User: What chemical problem does this site pose? The target is a lipoyl-binding domain-containing protein from unclassified Candidatus Omnitrophota, and the binder is a nanobody.

Target: MEVEVRVPDFEDVEKVTVSYWHFKEGDQVEEGKDLVEVATEKAVFNIPAPCSGILKTQVVKEGETIRPSEVIAVIQRQ

Starting nanobody: QVQLQESGGGLVQPGGSLRLSCAASGTIYGLLAMGWYRQAPGKERELVASILGRSSINYAESVEGRFTISRDNVKNTLYLQMNSLKPEDTAMYYCRDAFTSSWGQGTQVTVSS

Predicted structure:
Amino acid sequence: MEVEVRVPDFEDVEKVTVSYWHFKEGDQVEEGKDLVEVATEKAVFNIPAPCSGILKTQVVKEGETIRPSEVIAVIQRQ
Amino acid sequence: QVQLQESGGGLVQPGGSLRLSCAASGTIYGLLAMGWYRQAPGKERELVASILGRSSINYAESVEGRFTISRDNVKNTLYLQMNSLKPEDTAMYYCRDAFTSSWGQGTQVTVSS
């Protein structure tokens, strides 16, 4: 089963920039582990993996921007 | 998708306490990106507390030290413990899953003598 990882939407922030991926495509990830660090105008935070599985797709590369609620990664659930 | 249902609101005197619950059902992402929001009549909805990942918790300045967000992944339930309640805390309180942008229907909290 594939699970879409979305950028969380807590505050009025229009865009986030990917600063660093902690894992590569093909890596095993665990639920709750920091997957990717992103930066906003106000803060830097890590997006956690919502489930355990294999990181199948990284949708946005380091240095690129993405909006809240958009898909940033896909995890293949075990 | 995720369905969220709040409960635990009510009428309470100033200085009192309430615990709000937000039960999650459907597709569940471990409640890893959750928030409590509130909206008083005539005001904009505001973030009250959020939890991101295993331990990143943030509170609005107006509630810090009085409110505590927590979750129980066995029961798939998010909580907001509200202590030392003030009339200014009167609002409709909403639970939100920030991964899916899903909202609950809200539960009313009224703090009045």

Model: The site mixes acidic loops with prolines and phenylalanines, so a binder must cover greasy surface while accommodating charges and backbone groups. All structures and binding effects here are computed, not measured, and reflect a model's judgement of the interface. Numbering is sequential along each chain.

User: With the starting nanobody as the template, what do Y29N and F99L do?

Model: The design ranks worse. In the template, Y29 in CDR1 rests on target V3 and P50, and F99 in CDR3 on target R6, P8, I47 and P48. Losing both rings probably uncovers nonpolar surface, but the variant cannot be placed reliably, and neither mutation is isolated.

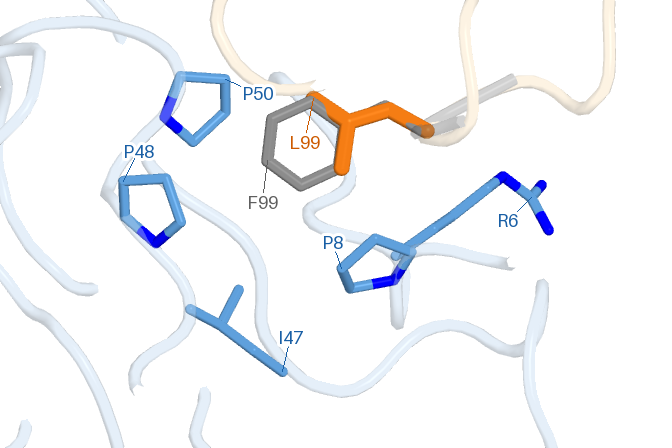
F99L overlaid on the template pose near target R6, P8, I47 and P48, with the old side chain gray, the new orange and the target blue. The close-ups each come from a single predicted structure, whose polar contacts are dashed; the text goes by what most predictions agree on, which may be fewer bonds.

User: What about L32K?

Model: Computed binding goes down. This CDR1 leucine lies against target E31, G32 and P50. Lysine might seem to suit the glutamate, but no dependable pose emerges, perhaps because the proline needs a nonpolar partner.

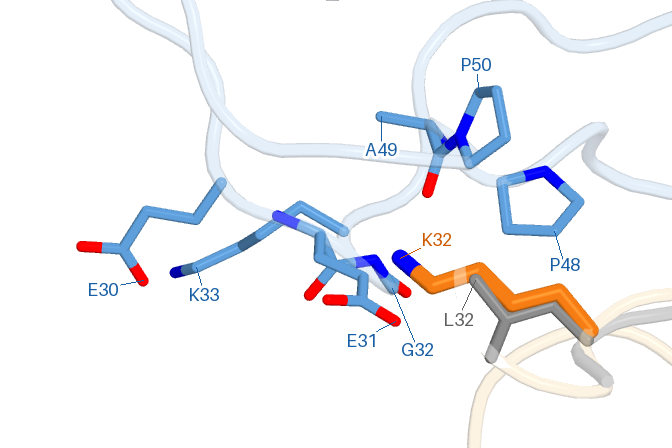
L32K overlaid on the template pose near target E31, G32 and P50.

User: And A33I with F99S?

Model: The pair is predicted to weaken binding. A33 in CDR1 touches target F10, where isoleucine may be too bulky, while serine removes the ring at 99. Either could explain the uncertain pose.

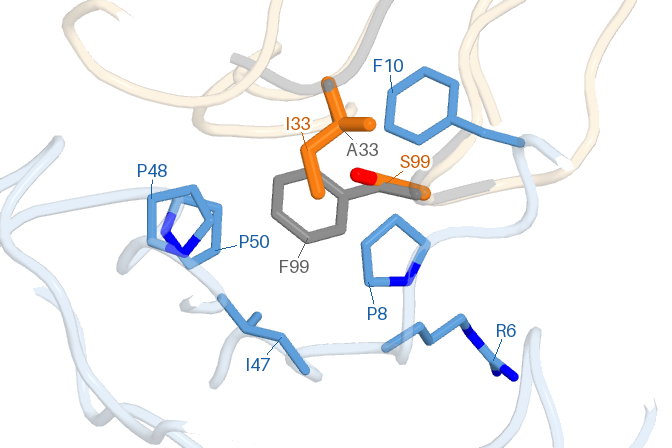
A33I and F99S overlaid on the template pose near target P8, F10, I47 and P48.

User: How does A98R fare?

Model: It ranks worse, with no clear pose. A98 in CDR3 nestles against target P8 and F10 and forms a backbone-to-backbone hydrogen bond with target D9. Such a close approach may leave no room for arginine, despite the nearby acid.

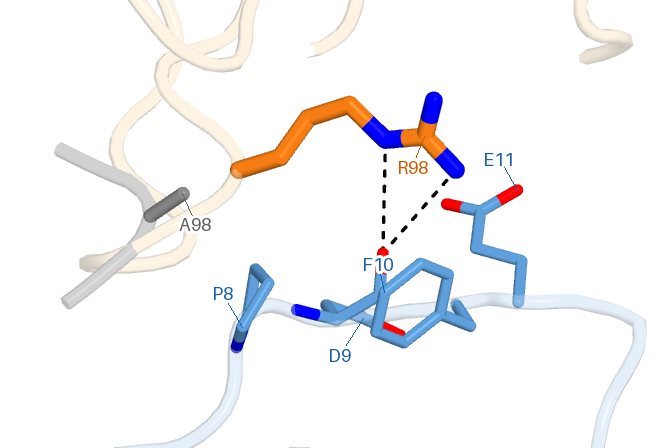
A98R beside target P8, D9, F10 and E11.

User: What does G53F do?

Model: The modelled interface deteriorates. G53 in CDR2 only grazes target P48. A ring could crowd that spot or strain a turn that needs glycine, though the pose is too uncertain to tell.

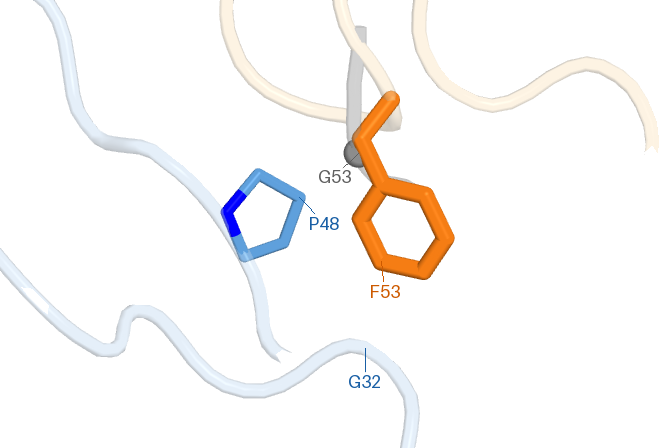
G53F beside target G32 and P48.

User: And G35E with F99P?

Model: This design ranks far worse and has no reliable pose. G35, at the end of CDR1, lies just within reach of target F10, an unpromising place for a charge. Proline removes the ring at 99 and constrains CDR3. Their effects cannot be separated.

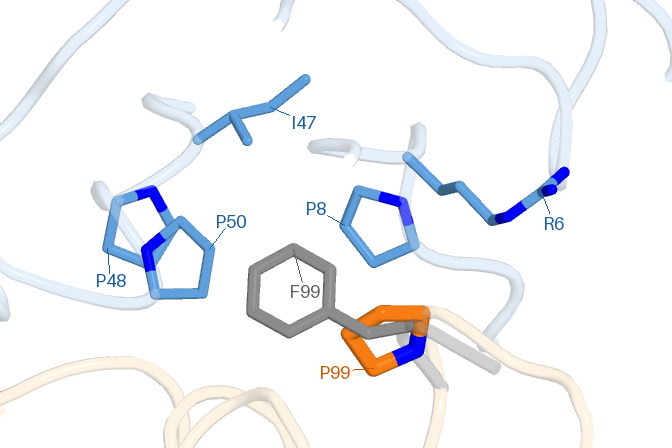
F99P overlaid on the template pose near target P8, I47 and P48.

User: What about G30S with R96H?

Model: Computed binding drops. G30 in CDR1 brushes target E31, while R96 in CDR3 forms a salt bridge with target D9 and hydrogen-bonds to its backbone. Histidine may be too short to substitute, but the pose is unresolved and serine may contribute.

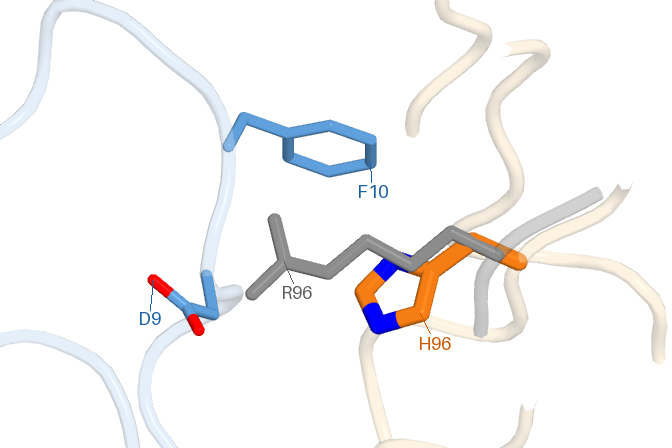
R96H beside target D9 and F10.

User: How does I51N do?

Model: It ranks worse, without a trustworthy pose. I51 in CDR2 hardly reaches target F10, so contacts explain little. This position usually faces the nanobody's core, which asparagine might unsettle.

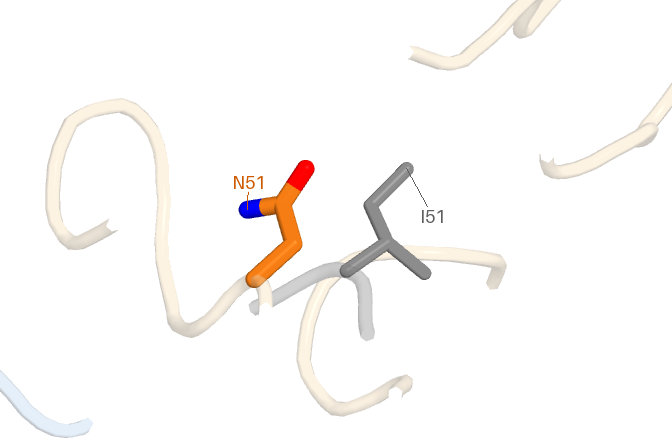
I51N, with no target residue close enough to draw.

User: And R96Y?

Model: The modelled interface improves greatly, and this design becomes the template. Tyrosine gives up the salt bridge, keeps a hydrogen bond to the target D9 backbone and adds packing on target F10. Binder L52 also reaches target P8. Covering the phenylalanine appears to be worth more than pairing the charge.

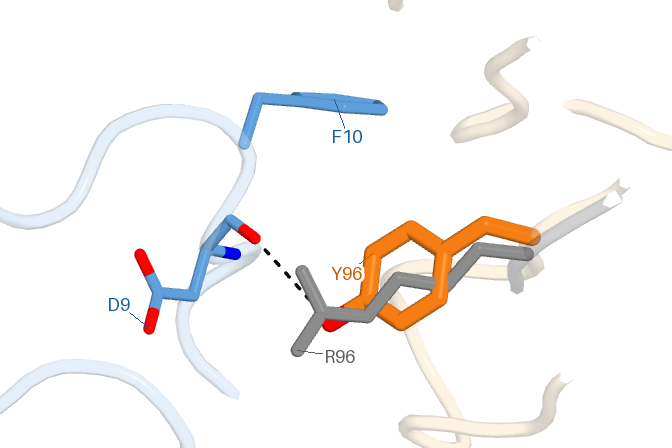
R96Y beside target D9 and F10.

User: What do L32K and A98W do?

Model: They are predicted to weaken binding sharply, leaving no convincing pose. Lysine again replaces the leucine on target G32 and P50, and tryptophan probably overfills alanine's place against target P8 and F10. Its own share is unknown.

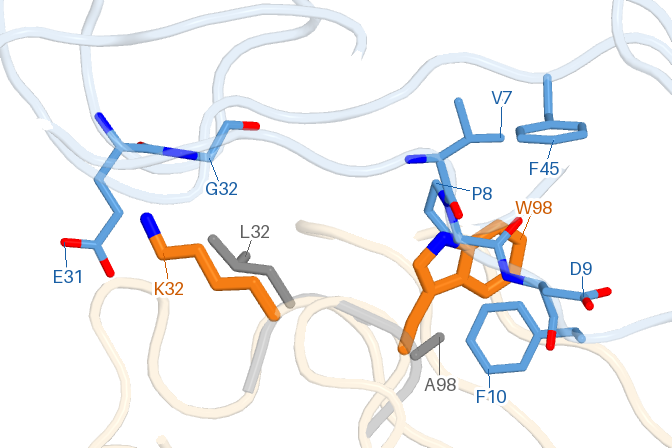
A98W and L32K overlaid on the template pose near target P8, F10, E31 and G32.

User: What about Y29W with L52E?

Model: The design ranks far worse and cannot be placed with confidence. L52 in CDR2 covers target P8, F45 and P48, where a buried glutamate should be costly. Tryptophan may also fit target V3 and P50 poorly.

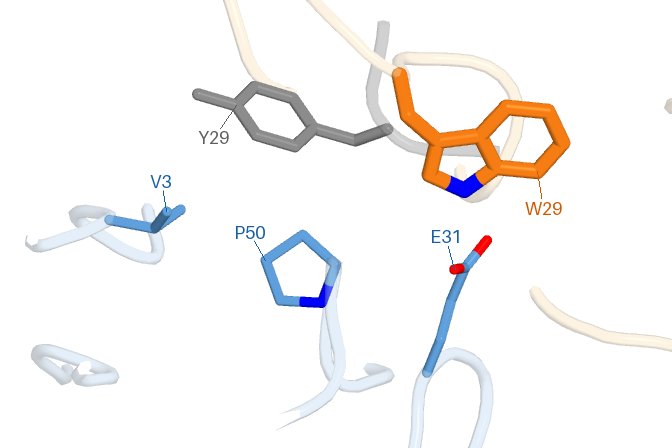
Y29W overlaid on the template pose near target V3, E31 and P50.

User: And S101G?

Model: Computed binding falls steeply. The faint contact between this CDR3 serine and target S69 disappears, as does binder Y29's packing on target V3. Those losses seem small for the effect, so added loop flexibility may matter.

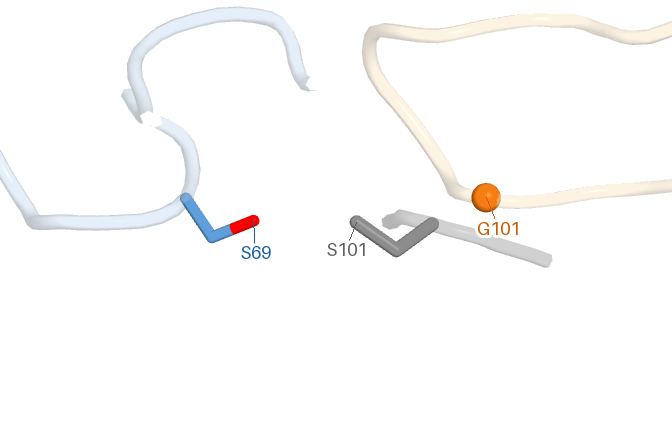
S101G beside target S69.

User: How do R54V and S56Q fare?

Model: The design ranks better and becomes the template, retaining Y96. In CDR2, R54 hydrogen-bonds to the target E31 backbone and packs on target G32 and K33, whereas valine merely skims that glycine. S56 has no lasting contact, but glutamine lies against target N46 and hydrogen-bonds to its backbone. Binder Y96 loses its bond to target D9. Glutamine's reach plausibly outweighs the losses, though neither mutation appears alone.

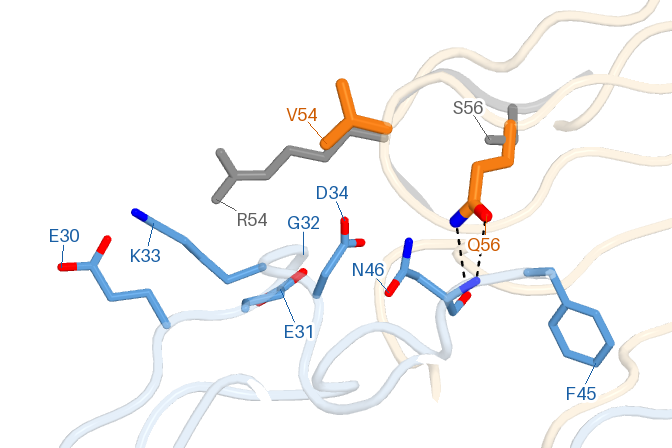
R54V and S56Q beside target E31, G32, K33 and N46.

User: What about L52R with F99L?

Model: The modelled interface deteriorates badly, and the pose is uncertain. In this template, L52 covers target F45 and P48, and F99 covers target I47, P48 and P50. Adding charge and removing a ring may both disrupt this shared nonpolar patch.

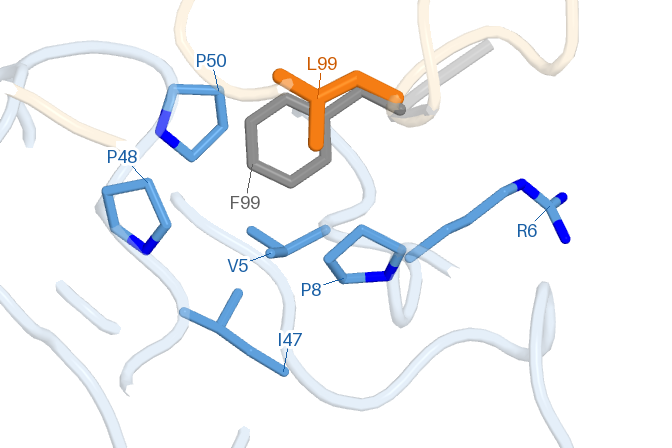
F99L overlaid on the template pose near target I47, P48 and P50.

User: And Y29F with Q56F?

Model: This design ranks far worse. F29 keeps tyrosine's contacts with target V3 and P50, while F56 trades the target N46 contacts for packing on target F45. Binder L32 leaves target P50, although A33 gains packing on target P8 and F10, and Y96 regains its bond to target D9. Losing glutamine's hydrogen bond is a plausible cause, but the missing tyrosine hydroxyl could also matter.

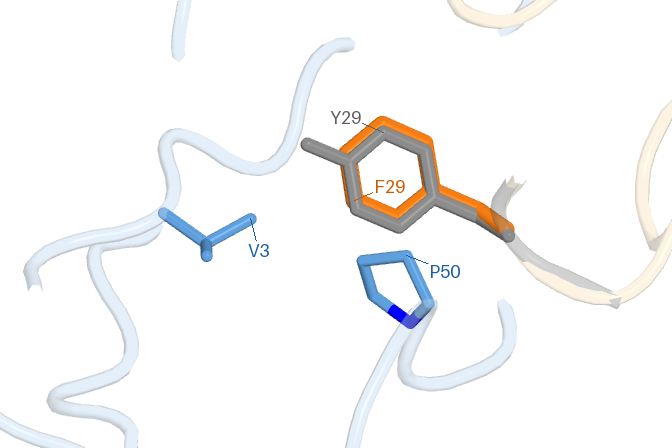
Y29F beside target V3 and P50.

User: What does L32V do?

Model: Computed binding goes down a long way. Valine still touches target G32 and P50 and adds target P48. Binder L52 gains packing on target F10, V54 a backbone hydrogen bond with target G32, and Q56 a hydrogen bond to target D34. These gains do not explain the decline, though leucine's shape may simply fit better.

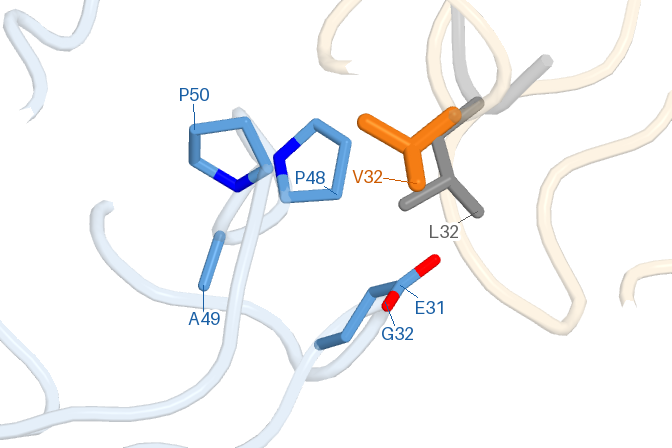
L32V beside target G32, P48 and P50.

User: And A33K?

Model: It is predicted to weaken binding greatly, and no firm pose results. Alanine now sits at the fringe of target P8 and F10, where a long, charged side chain probably lacks room.

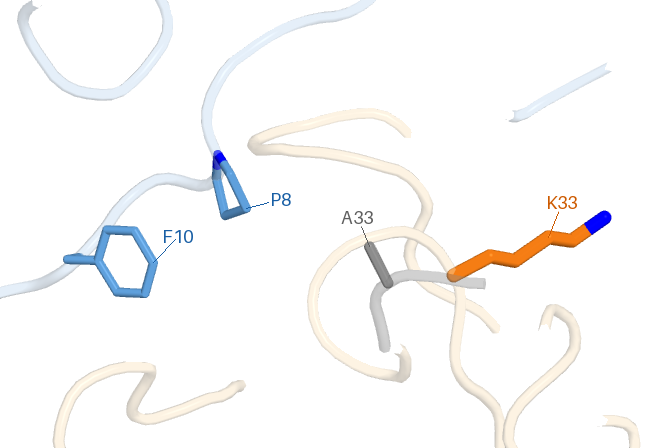
A33K beside target P8 and F10.

User: Which design is best overall?

Model: The one carrying R54V, S56Q and R96Y. It ranks far better than the start, with a confidently predicted interface.

Final nanobody: QVQLQESGGGLVQPGGSLRLSCAASGTIYGLLAMGWYRQAPGKERELVASILGVSQINYAESVEGRFTISRDNVKNTLYLQMNSLKPEDTAMYYCYDAFTSSWGQGTQVTVSS

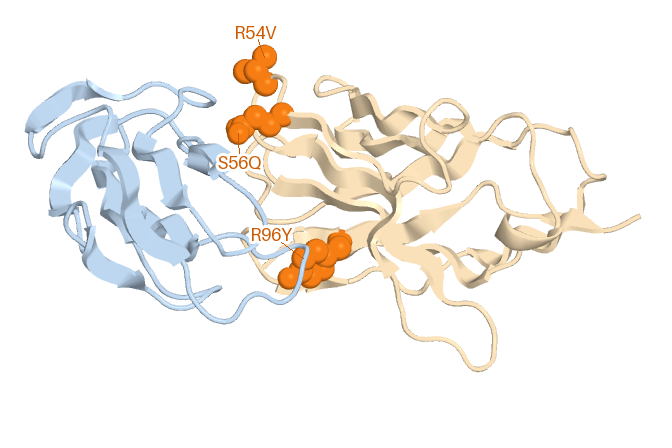
The final complex, with the target pale blue, the binder pale orange and side chains that differ from the start as orange spheres.

User: So what does this target want from a binder?

Model: The predictions favor close, uncharged packing. Target F10 is surrounded by binder Y37, L47, S50, Y96 and A98, with Y37 hydrogen-bonding to its backbone. Tyrosine at 96 gives the clearest gain.

Target F45, I47, P48 and P50 are covered by binder L32, L52 and F99, while Y29 spans target V3 and P50. Leucine is preferred at 32 over both lysine and valine. Keeping Y29, L52 and F99 looks prudent, and glutamine at 56, alongside V54, offers a polar link to the target N46 backbone, though these positions only change in pairs.

The predictions also favor keeping binder A33, G53 and A98 small and preserving I51 and S101. They argue against adding positive charge at binder positions 32, 33 or 98 just because the target is acidic.